User: How does a nanobody grip a surface where arginines and aspartates lie among tryptophans and small nonpolar residues? The target is an AraC family transcriptional regulator from Pseudomonadota.

Target: MSDTAAWIDLHDDDTGPLVVGRAGTQVNHDTAPHSHRRGQLIGCRRGVLSVGADTGHWVIPARHAIWLPPGRPHSSRMHGPFTGWSLYVAGPACQSLPDSPCTVAVSPLLWEAALRCAERANALPDPVQDRLAGVILDELRSMVPRPLGLPMPSDARLLRIARGLLADPARRQSLQAWAGWAALSPRTLSRRFVAETSLSFTAWTQRVRLLRSLEWLADGQSVTQVALDLGYDSVSAFIALFKRELGRTPAAYFGRQAPADRRMPSKLT

Starting nanobody: QVQLVESGGGLVQVGGSLRLSCVVSGSTGRIDAIGWYRQAPGKRREMVADIILGDDLMYAGSVKGRFTISRDNAKKTSYLQMNNVKPEDTGVYYCRLNSRGIYWGQGTQVTVSS

Modelled complex:
């Protein structure tokens, strides 16, 4: 029996505690596009989280978190059994934090403070919760963004191409074919894609395949199947690219995730 | 378990019409894409038509204006309406689903005769 409990926003009210949270495990859960008044930090222990917004797509593997500023519309998708935590930061406390979404590595200090905050937020005295929030906020202010995002173009024709590639990254189509499909010249596609995303079309395409591989590996697909389905020339080429970009082979990357939660009994509510 | 079952293939005369159906069963979650691919003898499997993120349509250039993809969410079914078929449309047609991975149907043969 799968655990399908949803991650639930604790509060959309700026008059409560500075930071509130929940921790637990969810399986194959998606959230529809939504927004809330609190900023949100979502940390991953096990599995992979994908977050989508108008401006980008982010993939959050183990030992990372995504910062989502207040009021930003976003959706999410969990790959594999996802274990982690979600923190909601009151709007006034967000003023010194980044004003756009970003993926960050989670320090051991931030990780443990976030877990404590998430376990018993309403059961702790207010001064204890305030000190935890202070530590969390200090860590958030000093975090360095990681390049685990995929910038999305804003032009409707470019966005149409980007959505097509995100839906099926394995497509073997030339830049000319993509341009024709979206009623653009090849030169306009190439030039405008760089201008809007800071990535060449080729580099952008390679990144979407890499990010998709994280998702599908977390969903339990084999390295061989992922390489074939994403259209890499060989399994060896995929492994080499993955290691170059992420620092480890796919097997090492997913074998080194945070220790299993020992089938934690708690559910996110 | 996600399963895709195609039907509606068969023999069709040049210039004729045929409608393929793909019934999706099992729990899929959010669907990133659902569509139709085909494989002619001695050729690679190629995309024919696709529905992306619920509402955007993509067609291979060779079938645009002749084929129409649609779906019925209540019946969990995708359709490929093939009109004005040509001999080069002959092949095995596969339903393909992308939702947390790629799933294929068994394929249905379409043969265009003169």
């Amino acid at each position: 029996m799968s655990d399908t409990a949803a991650w639930i926003d604790l509060h959309d009210d700026d008059t409560g505690p500075l930071v509130v949270g929940r921790a637990g495990t969810q399986v194959n859960h998606d959230t529809a596009p939504h927004s809330h008044r609190r900023g949100q930090l979502i940390g991953c222990r096990r599995g992979v989280l994908s977050v989508g917004a108008d401006t980008g797509h982010w993939v959050i593997p183990a030992r990372h978190a995504i910062w989502l500023p207040p009021g930003r519309p976003h959706s999410s998708r969990m790959h594999g059994p996802f274990t982690g935590w979600s923190l909601y930061v009151a709007g006034p406390a967000c003023q010194s934090l980044p004003d756009s979404p970003c993926t960050v590595a989670v320090s051991p200090l931030l990780w443990e403070a976030a877990l404590r905050c998430a376990e018993r937020a309403n059961a702790l005295p207010d001064p204890v919760q305030d000190r935890l929030a202070g530590v969390i906020l200090d860590e958030l202010r000093s975090m360095v963004p990681r390049p685990l995002g995929l910038p999305m173009p804003s032009d409707a024709r470019l966005l149409r191409i980007a959505r097509g590639l995100l839906a099926d990254p394995a497509r073997r189509q030339s830049l000319q074919a993509w341009a024709g499909w979206a009623a653009l010249s090849p030169r306009t596609l190439s030039r405008r894609f760089v201008a809007e995303t800071s990535l060449s079309f080729t580099a952008w395409t390679q990144r979407v395949r890499l990010l998709r591989s994280l998702e599908w590996l977390a969903d339990g697909q084999s390295v061989t199947q992922v390489a074939l389905d994403l259209g890499y020339d060989s399994v060896s080429a995929f492994i080499a690219l993955f290691k170059r970009e992420l620092g480890r082979t796919p097997a090492a990357y997913f074998g080194r995730q945070a220790p299993a939660d020992r089938r934690m009994p708690s559910k996110l509510t | 378990q996600v399963q895709l079952v195609e039907s509606g293939g068969g023999l069709v005369q040049v210039g004729g019409s045929l409608r393929l159906s793909c019934v999706v069963s099992g729990s899929t979650g959010r669907i990133d894409a659902i569509g139709w691919y085909r494989q002619a003898p001695g050729k690679r499997r190629e995309m024919v038509a696709d529905i992306i993120l619920g509402d955007d349509l993509m067609y291979a250039g060779s079938v645009k204006g002749r084929f129409t993809i649609s779906r019925d969410n209540a019946k969990k079914t995708s359709y490929l309406q093939m009109n004005n078929v040509k001999p080069e449309d002959t092949g095995v047609y596969y339903c393909r689903l992308n939702s947390r991975g790629i799933y294929w149907g068994q394929g249905t043969q379409v043969t265009v005769s003169s």

Model: It has to cover nonpolar surface while finding partners for the charges it buries. All structures and binding effects here are calculated, not measured. Numbering runs sequentially along each chain, without an antibody scheme.

User: What happens with isoleucine 52 to glutamine and methionine 58 to threonine in CDR2, plus arginine 100 to histidine in CDR3?

Model: This mutant is predicted to bind far more weakly than the starting design, which remains the incumbent. Originally, Ile52 rests on the target's Gly164 and Ala167, Met58 on its Arg171, Trp178 and Trp181, and Arg100 forms salt bridges with its Asp30 and Asp219. Histidine is shorter and mostly neutral, but the mutant has no reliable pose, and blame cannot be divided.

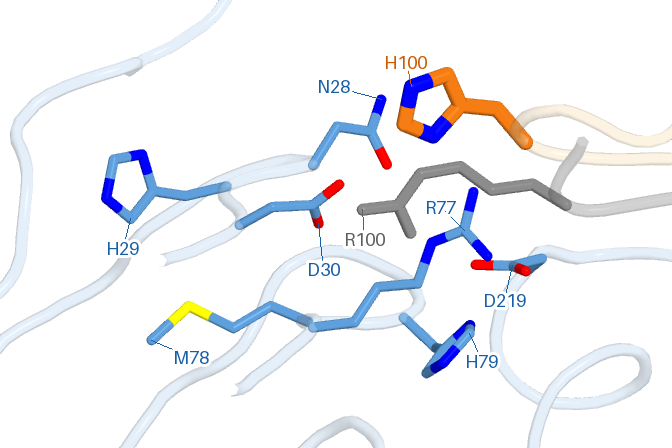
Arginine 100 to histidine, old side chain gray and new orange, with target residues including Asp30, Arg77 and Asp219 in blue. Here and below, any dashes link polar atoms that lie close in one sampled model; a bond that most other predictions lack is treated as absent in the text.

User: What about alanine 33 to glycine in CDR1, aspartate 56 to tyrosine in CDR2 and arginine 96 to lysine in CDR3?

Model: The calculation strongly disfavors them. Ala33 only grazes the target's Ala167, while Asp56 pairs with its Arg160 and Arg96 with its Asp168. Tyrosine removes a charge and lysine changes one's reach; either might explain why no convincing complex emerges.

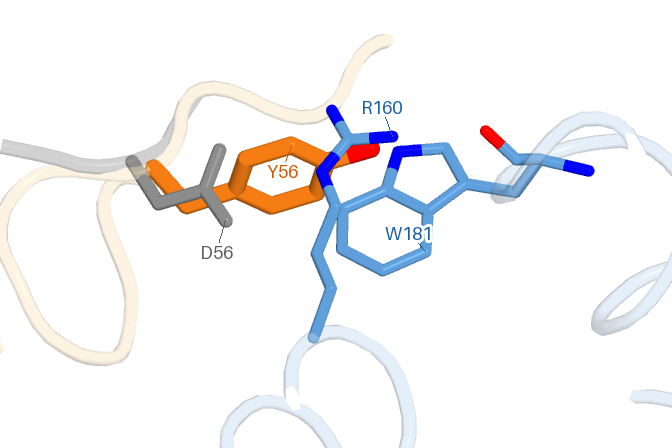
Aspartate 56 to tyrosine, with target Arg160 and Trp181.

User: And aspartate 32 to arginine in CDR1, with serine 99 to threonine and arginine 100 to lysine in CDR3?

Model: That is computed to be highly unfavorable, with the placement uncertain. Asp32 bridges the target's Arg77 and Arg212, so an arginine there plausibly meets repulsion. Ser99 merely brushes the target's Arg77, but lysine could also disturb the network around position 100.

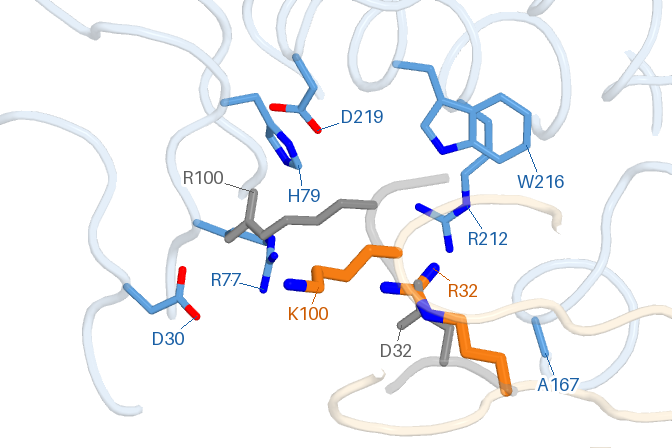
Arginine 100 to lysine and aspartate 32 to arginine, with target Arg77, Arg212 and Asp219.

User: Suppose we combine leucine 53 to phenylalanine and methionine 58 to asparagine in CDR2 with isoleucine 102 to alanine in CDR3?

Model: This mutant is predicted to bind more tightly and becomes the incumbent. Leu53 lies against the target's Arg163, whereas Phe53 also covers Leu166 and Ala167 on that helix. Asn58 retains only the target's Trp181, and Ala102 keeps isoleucine's partners, Trp216 and Asp229. The binder's Asp56 switches from Arg160 to Arg163. The ring's wider coverage may help, though no replacement is isolated.

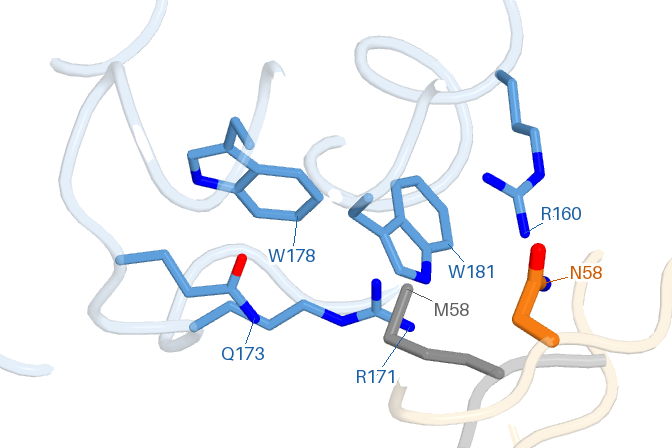
Methionine 58 to asparagine, with target Arg171, Trp178 and Trp181.

User: How do aspartate 56 to proline and, in CDR3, tyrosine 103 to asparagine fare?

Model: They are heavily disfavored by the calculation, which finds no dependable pose. Tyr103 scarcely meets the target's Gln221. Proline cannot maintain the salt bridge to its Arg163 and also constrains the backbone, both possible costs.

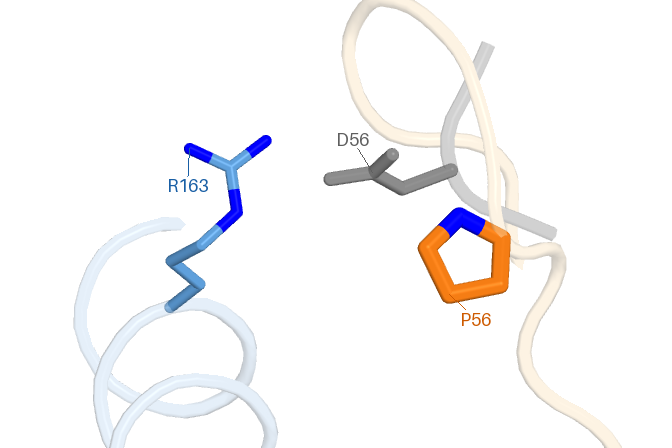
Aspartate 56 to proline, with target Arg163.

User: Within CDR3, what of serine 99 to glutamate, arginine 100 to valine and alanine 102 to aspartate?

Model: Much weaker binding is predicted. In the incumbent, Ser99's backbone hydrogen-bonds to the target's Arg77 and Trp216. The mutant, whose position is unresolved, removes Arg100 and adds acids to a loop facing the target's Asp219 and Asp229, probably a charge mismatch.

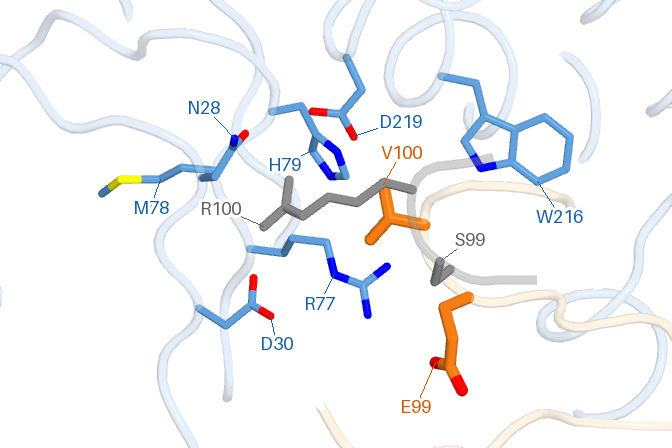
Arginine 100 to valine and serine 99 to glutamate, with target Asp30, Trp216 and Asp219.

User: What if that loop takes glycine 101 to alanine and alanine 102 to tryptophan?

Model: The pair is computed to be very unfavorable. Gly101's faint contacts with the target's Trp216 and Gln221 disappear. Trp102 keeps Trp216 but trades Asp229 for Asp168, Pro169 and Ala170, while the binder's Ala33, Ile52 and Asn58 lose packing. Added bulk may shift the nanobody, sacrificing contacts elsewhere.

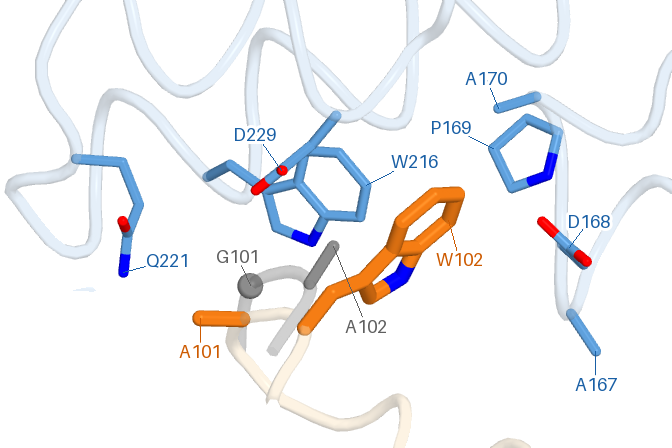
Alanine 102 to tryptophan and glycine 101 to alanine, with target Asp168, Pro169, Trp216 and Asp229.

User: And tyrosine 59 to valine in CDR2, with arginine 100 to phenylalanine and glycine 101 to tyrosine?

Model: The calculation disfavors this by a wide margin and yields no trustworthy arrangement. Tyr59 bonds to the target's Trp181 through its backbone, which valine could in principle preserve. Likelier problems are Arg100's lost salt bridges and a ring crowding glycine's place.

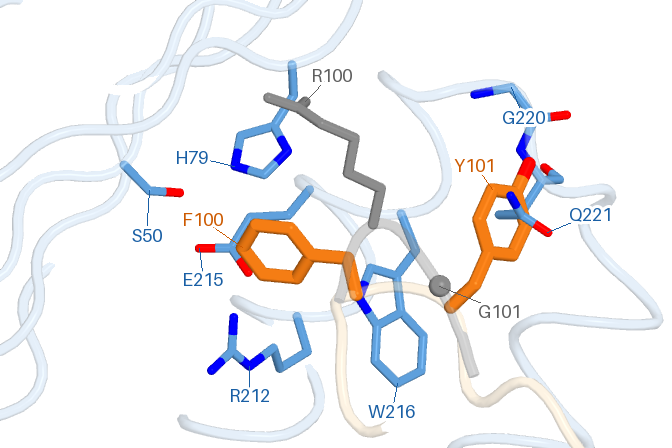
Arginine 100 to phenylalanine and glycine 101 to tyrosine, with target His79, Trp216 and Gln221.

User: How about arginine 30 to lysine in CDR1, with glycine 101 to histidine?

Model: This mutant is predicted to bind much more weakly. Arg30 hydrogen-bonds to the backbone of the target's Thr31 and Ser76, but sits near its like-charged Arg77. Lysine keeps that charge, and histidine again enlarges position 101. Without a credible pose, the cause stays open.

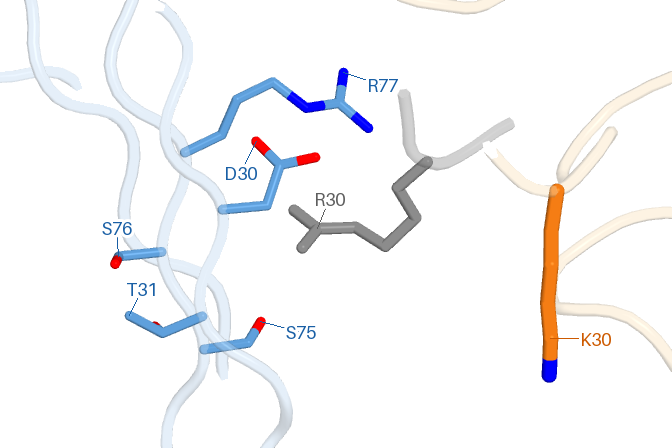
Arginine 30 to lysine, with target Thr31, Ser76 and Arg77.

User: What does arginine 96 to threonine do alone?

Model: It is computed to be strongly unfavorable, leaving no well-defined complex. Threonine is short and neutral, so it cannot reproduce the salt bridge to the target's Asp168. As a lone replacement, it suggests that this pairing matters.

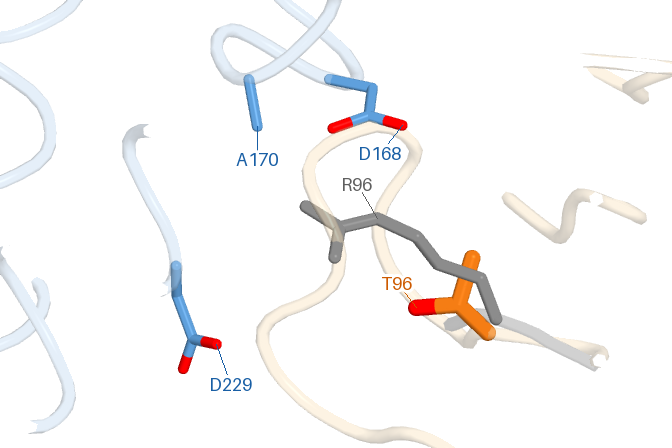
Arginine 96 to threonine, with target Asp168, Ala170 and Asp229.

User: And tyrosine 59 to arginine with asparagine 98 to arginine in CDR3?

Model: Predicted binding is far weaker, and the pose is uncertain. Asn98 hydrogen-bonds to the target's Asp168 and Ala167 backbone while resting on its Trp216. Arginine may be too long for that space, though the replacement at 59 could contribute.

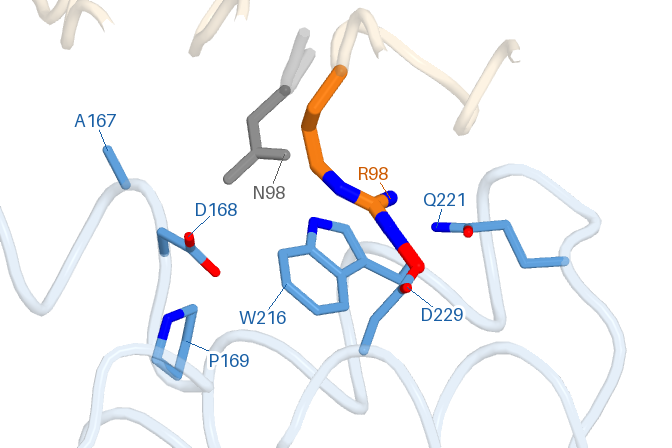
Asparagine 98 to arginine, with target Ala167, Asp168 and Trp216.

User: What about aspartate 32 to lysine by itself?

Model: The calculation sharply disfavors it and cannot place the nanobody reliably. A positive charge replaces the partner of the target's Arg77 and Arg212. Attraction presumably turns to repulsion, consistent with the earlier arginine here.

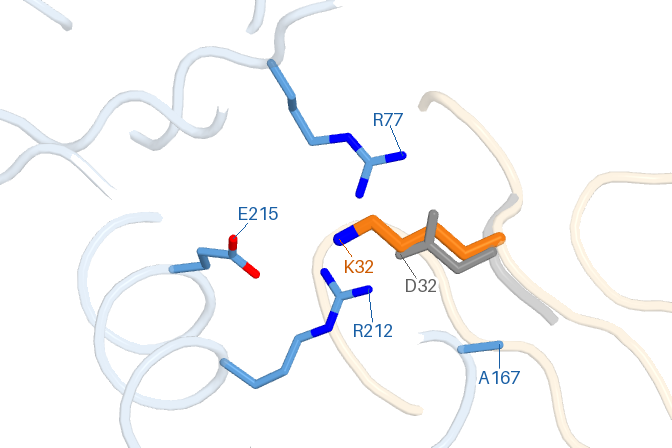
Aspartate 32 to lysine, with target Arg77 and Arg212.

User: Consider asparagine 58 to aspartate, asparagine 98 to leucine and alanine 102 to leucine.

Model: Together they are computed to be very unfavorable, with no settled pose. Position 58 gains a charge beside the target's Trp181, and both leucines replace neighbors of its Trp216. Crowding is possible, but isoleucine fits at 102 in the starting design, so the contacts offer no clear explanation.

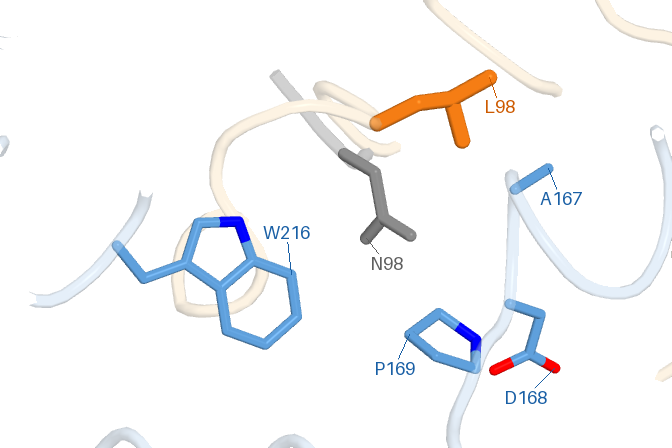
Asparagine 98 to leucine, with target Ala167, Asp168 and Trp216.

User: How does arginine 30 to tyrosine fare?

Model: It is favored by the calculation and joins the incumbent. Arginine's hydrogen bonds give way to a ring lying against the target's Arg77 and His79. The binder's Arg100 also loses its proximity to Arg77. Less repulsion and new aromatic packing probably outweigh the lost bonds.

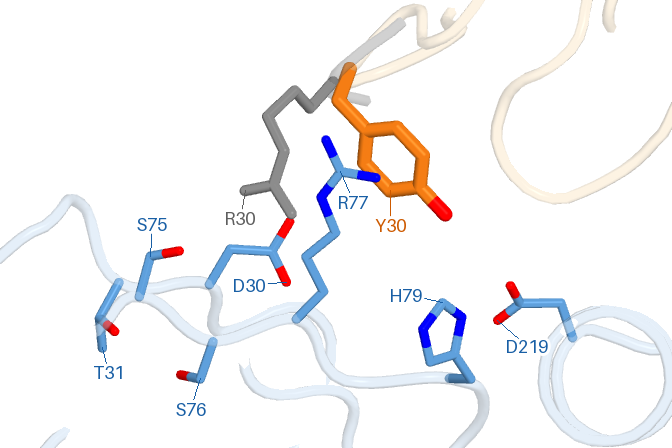
Arginine 30 to tyrosine, with target Arg77, His79 and Asp219.

User: And isoleucine 34 to leucine in CDR1, with asparagine 98 to valine?

Model: This mutant is predicted to bind more tightly, so both carry forward. Neither residue at 34 steadily touches the target. Val98 gives up asparagine's hydrogen bonds but still packs against the target's Asp168 and Trp216. The binder's Tyr30 gains a hydrogen bond to Asp219, while its Arg100 gains one to Gln221 and loses the Asp30 salt bridge. Compact valine may fit where longer side chains do not, but Leu34 could act indirectly.

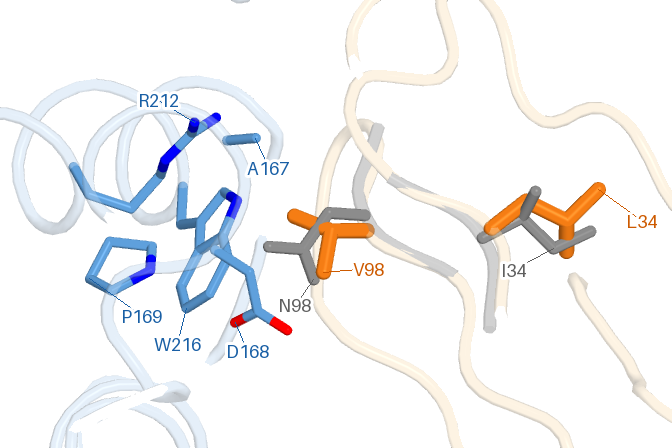
Asparagine 98 to valine and isoleucine 34 to leucine, with target Asp168 and Trp216.

User: What about phenylalanine 53 to isoleucine?

Model: Weaker binding is predicted, and the incumbent stays. Phenylalanine's packing on the target's Arg163, Leu166 and Ala167 is lost, isoleucine merely skims its Arg77, and the binder's Tyr30 loses its bond to Asp219. A broad ring seems to cover this helix better than isoleucine or the original leucine.

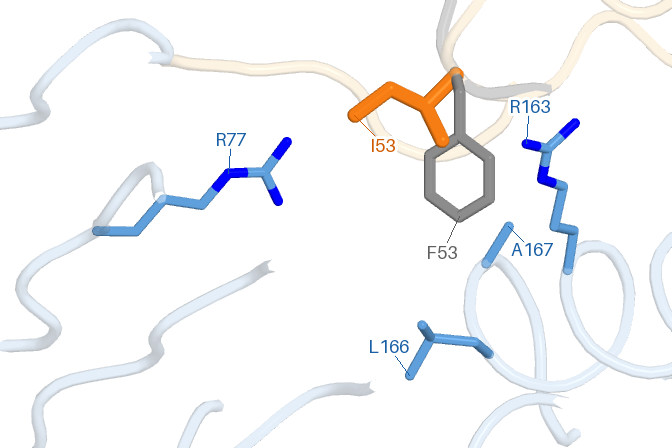
Phenylalanine 53 to isoleucine, with target Arg163, Leu166, Ala167 and Arg77.

User: Which design comes out best, and what does this target want?

Model: The best carries Tyr30, Leu34, Phe53, Asn58, Val98 and Ala102. It has a confidently modelled interface and is predicted to bind far more tightly than the start.

Best design: QVQLVESGGGLVQVGGSLRLSCVVSGSTGYIDALGWYRQAPGKRREMVADIIFGDDLNYAGSVKGRFTISRDNAKKTSYLQMNNVKPEDTGVYYCRLVSRGAYWGQGTQVTVSS

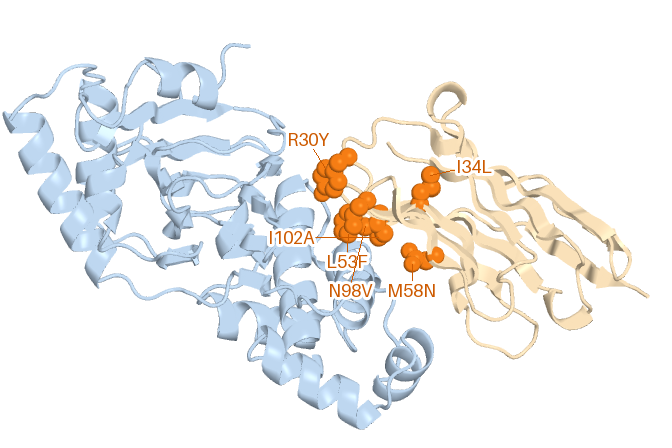
The whole final complex, target pale blue and binder pale orange, with side chains that differ from the start as orange spheres.

The predictions favor matched charges flanked by aromatic packing. Single replacements support the binder's Asp32 against the target's Arg77 and Arg212, Arg96 against Asp168, Tyr30 against Arg77 and His79, and Phe53 across Arg163, Leu166 and Ala167. Evidence from combined replacements, which is less certain, favors keeping the binder's Asp56 opposite Arg163, Arg100 opposite Asp219, and compact Val98, Gly101 and Ala102 near Trp216. The calculations argue against positive charges facing Arg77, removing the arginine that meets Asp168, and, more tentatively, adding acids or large rings to CDR3.